# Mutating a two-helix minibinder against a ComF family protein

The starting design was a 65-residue minibinder that laid two helices against a ComF family protein from Kordiimonas. All structures were computed, as was each verdict on whether a mutation strengthened, weakened or preserved binding; nothing was measured.

Target sequence: MQTPPVYDSANAPVLYDEKGRELVLALKYGGMLSAVPVMARMMSRELDVVSGSGAEDEIGFDVIMPVPLHWSRLLKRRFNQSQVLARDIGRITGRPVDAYTLKRAKATPSQGTLGREKRFANVSNAFMVPENKQSHIKGKSILLVDDVLTTGATVSACAATLKDAGAQYVHVVVFARVGEPVAA

Starting binder sequence: SREEELHREAMAILEMRFRYLVMAEEAKRRGPDDDEELRRLRRIARELRRQVERRLDALDEERRQ

Computed backbone of the complex, before any changes:
Amino acid sequence: MQTPPVYDSANAPVLYDEKGRELVLALKYGGMLSAVPVMARMMSRELDVVSGSGAEDEIGFDVIMPVPLHWSRLLKRRFNQSQVLARDIGRITGRPVDAYTLKRAKATPSQGTLGREKRFANVSNAFMVPENKQSHIKGKSILLVDDVLTTGATVSACAATLKDAGAQYVHVVVFARVGEPVAA
Amino acid sequence: SREEELHREAMAILEMRFRYLVMAEEAKRRGPDDDEELRRLRRIARELRRQVERRLDALDEERRQ
């Protein structure tokens, strides 16, 4: 692996192949909220906290935070699926959910105008923690929740923002992720 | 392995449940004339959820052993 990611772990019960993609798309566009409890349970199993009593392989975290949805996608989907998943994971794991401290910082996804703007800097500045909320982050181990991990750019930007605010660990759980090309 | 088999079964059942959930949404959009079919599709989807949960329970047991 080339560059280690900013987040401390990434966990997923499902590979983002054709079948995993169909499941995620059904949630995003079909509004299949009744699918959420099973998805959240499968995600929680990757954390090994559902039935554990502090098992050695358990991923420890203090607070659950969903990836904030971009406004243009909220208009299309009418809800933030990461927030709905996070709420169910919170119910299953018994950990608090904070859906409001990590926020989108930029309102303009620039205008696509182009130019040659590589949006790397934009992605890394897309999120923020308000100054009066930094105490919610400092010293904490945070579980960041999203539905899919593809390139990892979004969760990396969120993790960098949280680490800059003083998070001790940032662990990621998604429902489906793109697999590394690995021999069986 | 037993764990891989259980995971594969859970995924297959979950896919089937999604198909029934999609059919239920389509029946809901067609309106009240399909209310009985909507209830039937939701009942099937609920049973499939139970079957997924059972595989997840078994996977949890395998992990503890």
């Amino acid at each position: 692996m080339q560059t280690p990611p900013v987040y401390d772990s990434a966990n997923a019960p499902v590979l983002y192949d054709e079948k995993g993609r169909e499941l995620v798309l059904a949630l995003k566009y079909g509004g299949m909220l009744s699918a959420v409890p099973v998805m959240a349970r499968m995600m929680s199993r990757e954390l090994d906290v559902v039935s554990g009593s502090g098992a050695e392989d358990e991923i420890g975290f203090d607070v659950i935070m969903p990836v904030p949805l971009h406004w243009s996608r909220l208009l299309k989907r009418r809800f933030n699926q990461s927030q709905v998943l996070a709420r169910d994971i919170g119910r299953i794991t018994g950990r608090p959910v904070d859906a409001y401290t990590l926020k989108r910082a930029k309102a303009t996804p620039s205008q696509g105008t182009l130019g040659r703007e590589k949006r790397f800097a934009n992605v890394s500045n897309a999120f923020m923690v308000p100054e009066n909320k930094q105490s919610h982050i400092k010293g904490k181990s945070i579980l960041l929740v999203d539905d899919v991990l593809t390139t990892g750019a979004t969760v990396s930007a969120c993790a960098a923002t949280l680490k800059d605010a003083g998070a001790q660990y940032v662990h990621v759980v998604v429902f489906a992720r793109v697999g590394e090309p690995v021999a069986a | 392995s037993r764990e891989e088999e259980l995971h594969r079964e859970a995924m297959a059942i979950l896919e089937m449940r999604f198909r029934y959930l999609v059919m239920a949404e389509e029946a809901k959009r067609r309106g009240p004339d399909d209310d009985e079919e909507l209830r039937r599709l939701r009942r099937i989807a609920r049973e499939l959820r139970r079957q997924v949960e059972r595989r997840l329970d078994a996977l949890d047991e395998e992990r503890r052993q």

On the binder's first helix, Met11, Leu14 and Phe18 covered a mostly nonpolar surface that included target Val14, Leu23, Ala35 and Val38. Binder His7 and Arg17 hydrogen-bonded to the target backbone at Pro13 and Ser34, respectively. On the second helix, Leu56, Asp57, Leu59, Asp60 and Arg63 gathered around the target's Arg41 and Arg45.

Each step mutated the baseline, meaning the best design so far, and was compared with it.

## The target's arginine pair and Met32

Step 1 combined Glu25Asp and Asp60Glu. Binder Glu25 had rested against Met32 in a target loop, while Asp60 had formed salt bridges with target Arg41 and Arg45.

The pair was expected to hurt binding badly, and the variant could not be placed on the target with confidence. Both mutations preserved charge, so side-chain length may have mattered: a single methylene group can move a carboxylate out of position.

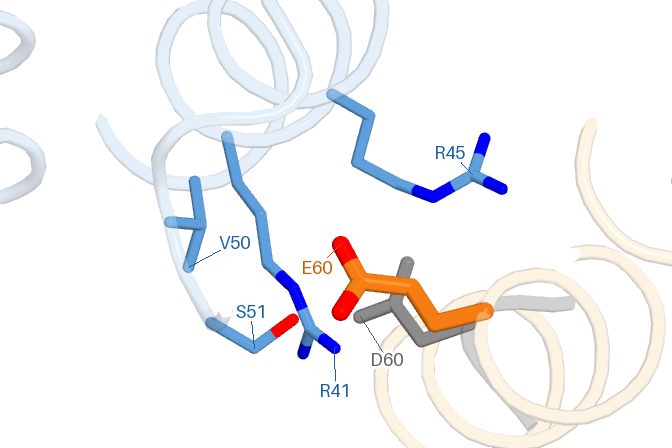
Asp60Glu near target Arg41 and Arg45, overlaid on the baseline pose, with the old side chain gray, the new one orange and target residues blue. In every panel, a dashed line is a polar contact in that particular model; the text follows the consensus of the predictions, so the two can differ.

Step 2 made Leu59Ile and Arg63His near the end of the second helix. Binder Leu59 had leaned on target Arg45, and binder Arg63 had hydrogen-bonded to that residue's backbone despite their like charges.

The prediction was that this would hurt considerably. No reliable bound structure emerged. Any relief from charge repulsion may have been outweighed by histidine's shorter reach, or by isoleucine's branching near the backbone, which suits a helix less well than leucine's shape.

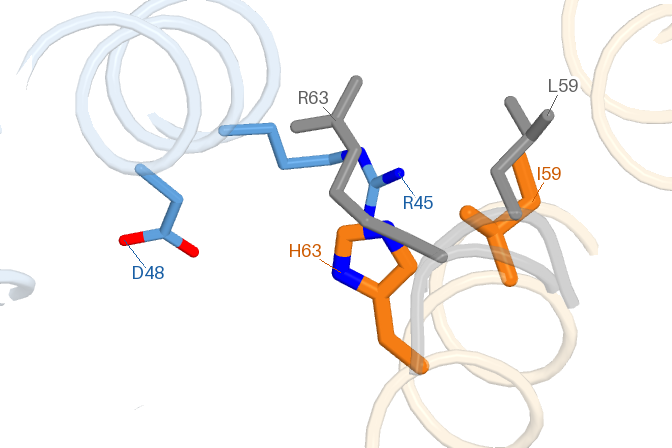
Arg63His and Leu59Ile beside target Arg45 and Asp48.

In step 3, Glu25Ala trimmed the side chain that had touched target Met32, and Asp57Ser replaced a salt-bridge partner of target Arg41.

These mutations, too, were expected to do great harm, and the binder's position became uncertain. Losing a negative charge beside the arginine was a plausible cause, though it could not be separated from the change at position 25.

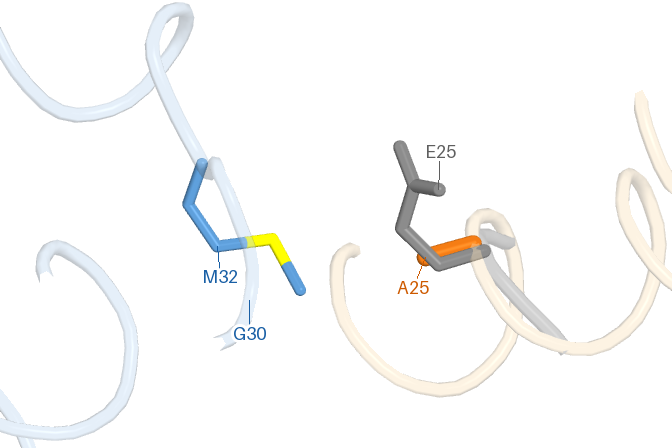
Glu25Ala near target Gly30 and Met32, overlaid on the baseline pose.

## The nonpolar face and its edges

Step 4 introduced Leu56Phe and Arg64Ser. Binder Leu56 had nestled among target Arg41, Met42 and Arg45, whereas binder Arg64 had made no lasting contact.

Predicted binding was hurt severely, with no trustworthy arrangement of the complex to inspect. A rigid aromatic ring may have been too bulky for the space between the methionine and the arginine stems.

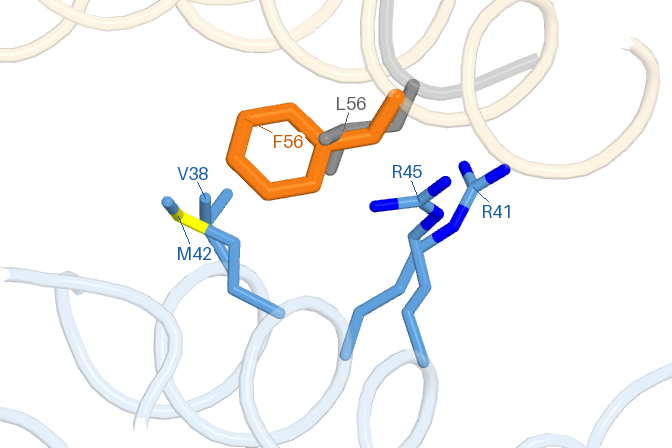
Leu56Phe among target Val38, Arg41, Met42 and Arg45, overlaid on the baseline pose.

Step 5 paired Phe18Gln with Leu56Ala. Binder Phe18 had covered target Leu23, Ala26 and Ala35, and Leu56 had filled the space beside target Met42.

Together they were expected to hurt a great deal, so the starting design remained the baseline. The modelling found no convincing way to seat the variant. Making one nonpolar contact polar while shrinking another probably weakened the packing of both helices at once.

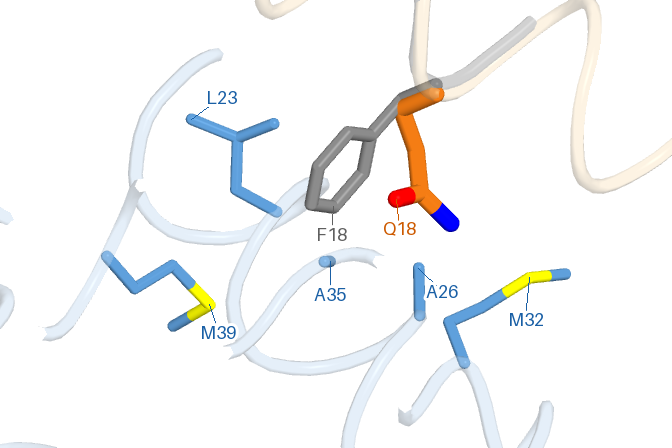
Phe18Gln near target Leu23, Ala26, Ala35 and Met39, overlaid on the baseline pose.

Step 6 tried Glu15Ala and Arg54Glu. Binder Glu15 had lain along target Lys19 and formed a salt bridge with it, while binder Arg54 had no regular partner on the target.

This combination was expected to help, and both mutations entered the baseline. Ala15 still touched target Lys19, and Glu54 stayed out of steady contact. Elsewhere, binder Phe18 reached target Met39, and binder Leu21 reached target Ala35.

The salt bridge was apparently dispensable, as exposed ones often are. Alanine may have steadied the first helix, or Glu54 may have made the second more compatible with the target's arginines. Neither mutation was tested alone.

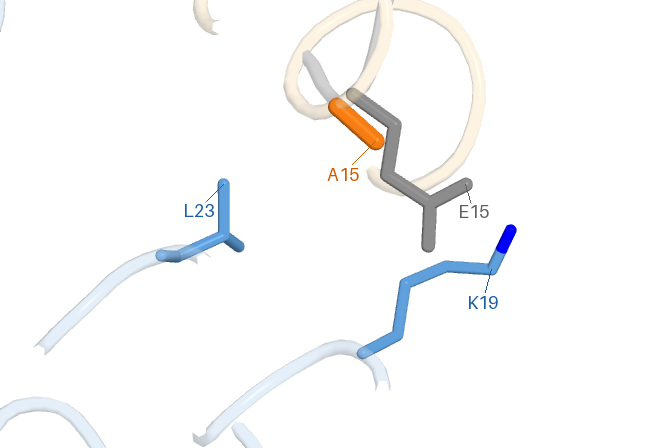
Glu15Ala beside target Lys19 and Leu23.

Step 7 placed isoleucine on each helix through Phe18Ile and Leu59Ile. In the baseline, binder Phe18 had touched target Leu23, Ala35 and Met39, and Leu59 had still leaned on target Arg45.

The changes were expected to hurt sharply and were dropped. Without a dependable bound structure, the cause stayed open. Leu59Ile had also appeared in step 2, which made it a suspect, although it had a companion mutation each time.

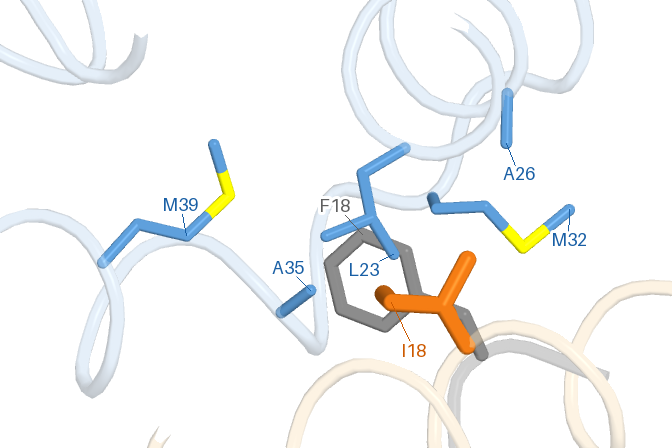
Phe18Ile facing target Leu23, Ala26, Ala35 and Met39.

Step 8 brought together Leu21Ala and Asp60Gln. Binder Leu21 had sat against target Ser34 and Ala35, and Asp60 had bridged target Arg41 and Arg45.

The calculation indicated serious harm to binding and left the binder's placement unresolved. Glutamine can form hydrogen bonds but has no charge to offer the arginines, and alanine buries less surface than leucine. Either loss could have contributed.

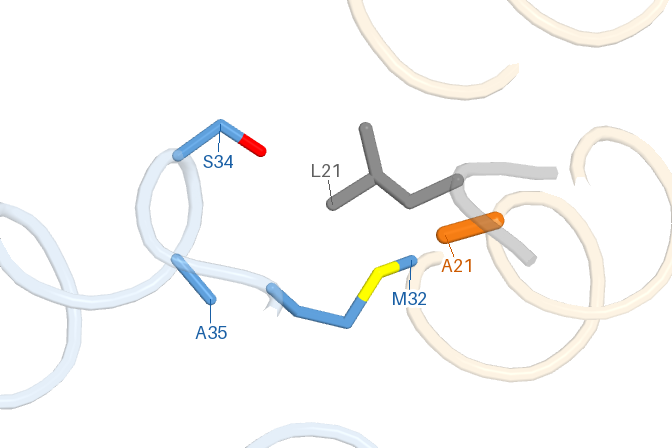
Leu21Ala near target Met32, Ser34 and Ala35.

Step 9 redistributed bulk along the first helix with Met11Phe and Phe18Val. Binder Met11 had touched target Val14, while Phe18 had lain over target Leu23, Ala35 and Met39.

The exchange was expected to help binding, and it became the new baseline. Phe11 kept the contact with target Val14 and extended to Lys19, Gly20 and Phe175. Val18 retained only target Leu23. Binder His7 also settled against target Pro13, while binder Leu21 lost touch with target Ala35.

Glycine has no side chain, so target Gly20 plausibly left room for a flat ring, and the smaller residue at binder position 18 may have let the helix adjust. At least alongside Phe11, position 18 did not need to be aromatic.

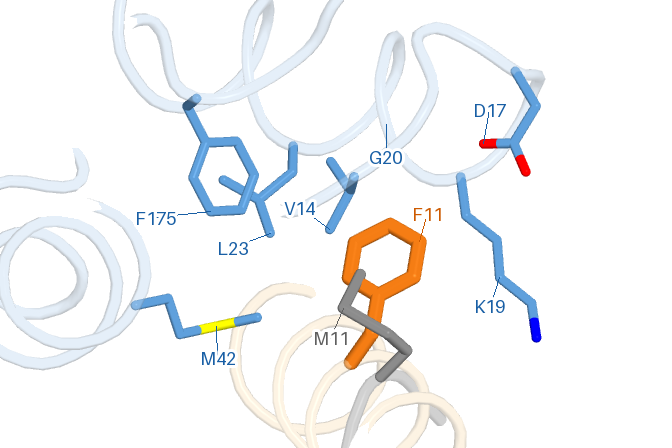
Met11Phe among target Val14, Lys19, Gly20, Leu23 and Phe175.

## Around target Arg41 and Arg45

Step 10 made Glu53Trp and Asp57Val. In the baseline, both of these acidic binder residues had formed salt bridges with target Arg41.

Replacing them was expected to hurt heavily, and no credible binding mode was found. Tryptophan can stack against arginine, but that possibility seemingly did not make up for removing the negative charges. Valine's low preference for helices may have added to the cost.

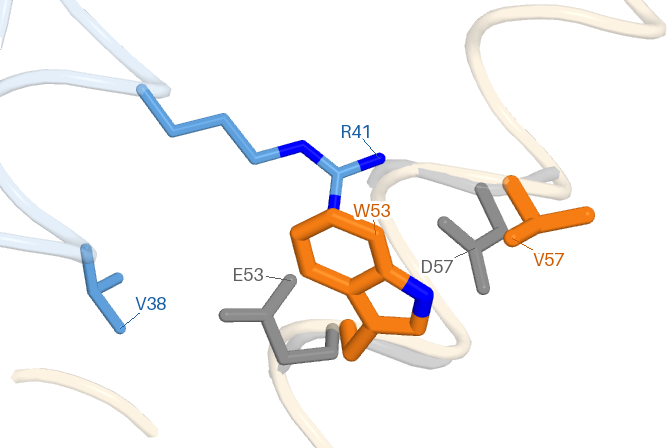
Glu53Trp and Asp57Val near target Val38 and Arg41, overlaid on the baseline pose.

Step 11 tested Leu59Tyr with Arg63Met. Binder Leu59 had contacted target Arg45, while Arg63 had hydrogen-bonded to that arginine's backbone and touched target Val49.

Modelled binding suffered greatly, and the baseline stood. The variant had no well-defined position on the target. Methionine's side chain could not donate arginine's hydrogen bond, and tyrosine may have fitted poorly in leucine's place.

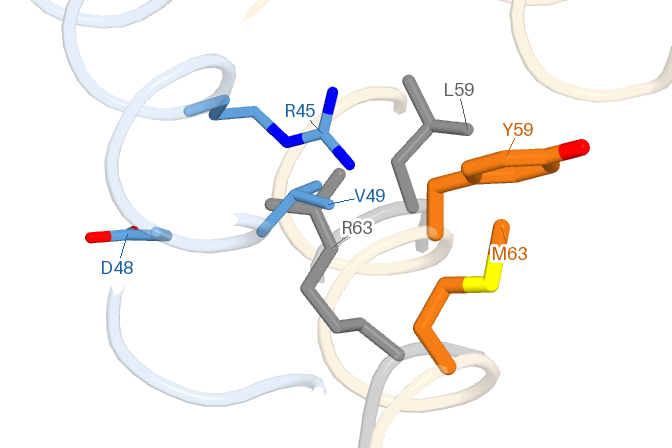
Arg63Met and Leu59Tyr near target Arg45, Asp48 and Val49, overlaid on the baseline pose.

## The surface between target Val14 and Phe175

Step 12 combined Arg8Asp and Phe11Trp. Binder Arg8 had made no persistent contact, and Phe11 had lain against target Val14, Lys19, Gly20 and Phe175.

The pair was expected to help, and both were carried forward. Trp11 preserved the phenylalanine's contacts and added target Leu23, while Asp8 found no steady partner. The larger indole ring probably covered this surface more fully, although the charge reversal at position 8 could also have contributed from a distance.

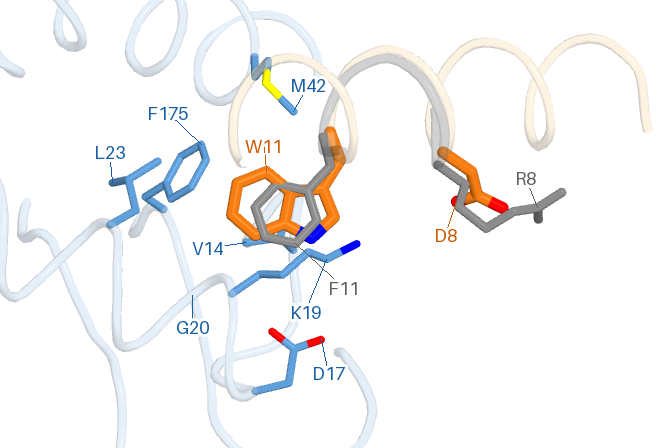
Phe11Trp and Arg8Asp with target Val14, Lys19, Gly20, Leu23 and Phe175.

Step 13 joined Ala10Leu to Trp11Phe. Binder Ala10 had no consistent contact with the target, whereas Trp11 had spanned target Val14, Lys19, Gly20, Leu23 and Phe175.

This variant was expected to hurt binding markedly and was set aside. Leu10 only grazed target Met42, and Phe11 touched target Val14, Lys19 and Leu23 but missed Gly20 and Phe175. Binder Leu14 traded target Phe175 for Met42, and binder His7 lost both its hydrogen bond and its packing with target Pro13.

Phenylalanine had reached target Gly20 and Phe175 in step 9, so the added leucine may have nudged the helix out of place. That effect could not be separated from the loss of tryptophan.

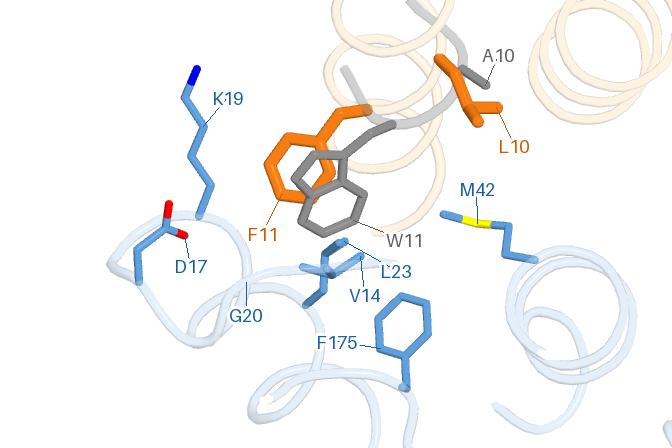
Trp11Phe and Ala10Leu with target Val14, Lys19, Gly20, Leu23, Met42 and Phe175.

## The target helix from Pro37 to Arg45

Step 14 introduced Arg49Leu and Asp60Leu. Binder Arg49 had stretched across target Pro37 and Val38, and Asp60 had paired with target Arg41 and Arg45.

The two leucines were expected to hurt badly, and the complex could not be modelled with confidence. As in steps 1 and 8, a large setback accompanied the replacement of Asp60. This suggested that the arginine pair preferred a short, charged partner, though the mutation at position 49 may have shared the blame.

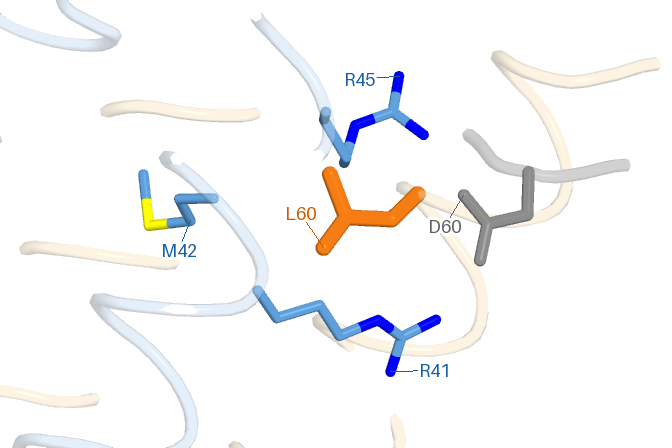
Asp60Leu near target Arg41, Met42 and Arg45, overlaid on the baseline pose.

Step 15 paired Leu59Tyr with Arg63Asn. Binder Leu59 had rested on target Arg45, and Arg63 had supplied the hydrogen bond to its backbone.

The expected harm was again large, and the baseline was kept. No dependable placement was available to explain it. Asparagine can donate a hydrogen bond but may have been too short to reach, and the tyrosine shared with step 11 was an equally plausible cause.

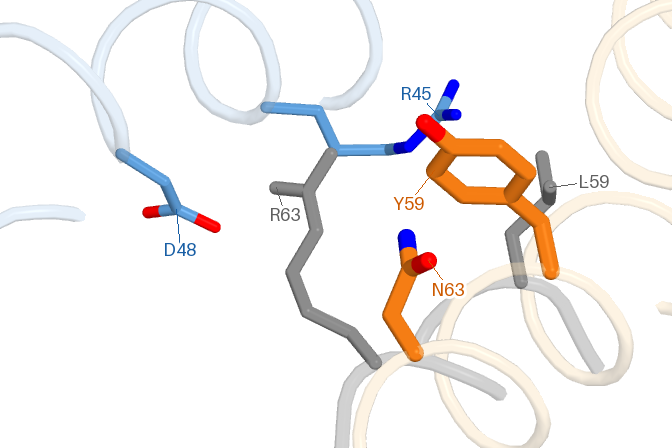
Arg63Asn and Leu59Tyr beside target Arg45 and Asp48.

## The whole interface

The best design was the baseline set in step 12, which was predicted to bind far better than the start. It carried Arg8Asp, Met11Trp, Glu15Ala, Phe18Val and Arg54Glu, and its interface was modelled with confidence.

Final binder sequence: SREEELHDEAWAILAMRVRYLVMAEEAKRRGPDDDEELRRLRRIARELRRQVEERLDALDEERRQ

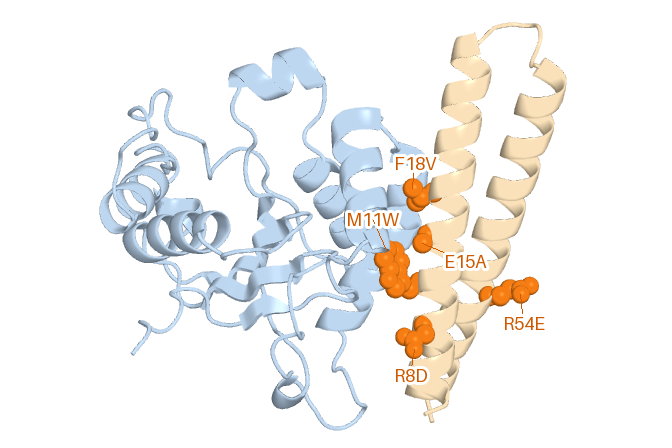
The final complex, with the target pale blue, the binder pale orange and side chains that differ from the start shown as orange spheres.

On the binder's first helix, the predictions favored a large aromatic at position 11, with tryptophan covering target Val14, Lys19, Gly20, Leu23 and Phe175 in the best design. Leu14 and the smaller nonpolar Ala15 and Val18 continued that face. Around it, binder His7 and Arg17 hydrogen-bonded to the target backbone, binder Arg19 paired with target Glu22, and binder Leu21 and Glu25 rested on target Met32.

On the second helix, they favored keeping Asp57 and Asp60 as charged partners for the target's arginine pair, Leu56 and Leu59 for packing beside them, and Arg63 for reaching the backbone of target Arg45. Binder Arg49 and Val52 covered target Val38.

The predictions disfavored every variant that altered binder position 56, 57, 59, 60 or 63, even conservatively, as well as those that shortened Leu21 or Glu25 or combined a bulkier residue 10 with a smaller ring at 11. Because mutations came in pairs, these were patterns and did not establish the role of any single residue. Overall, the predictions favored broad aromatic coverage near target Gly20 and an undisturbed set of aspartates and leucines around target Arg41 and Arg45.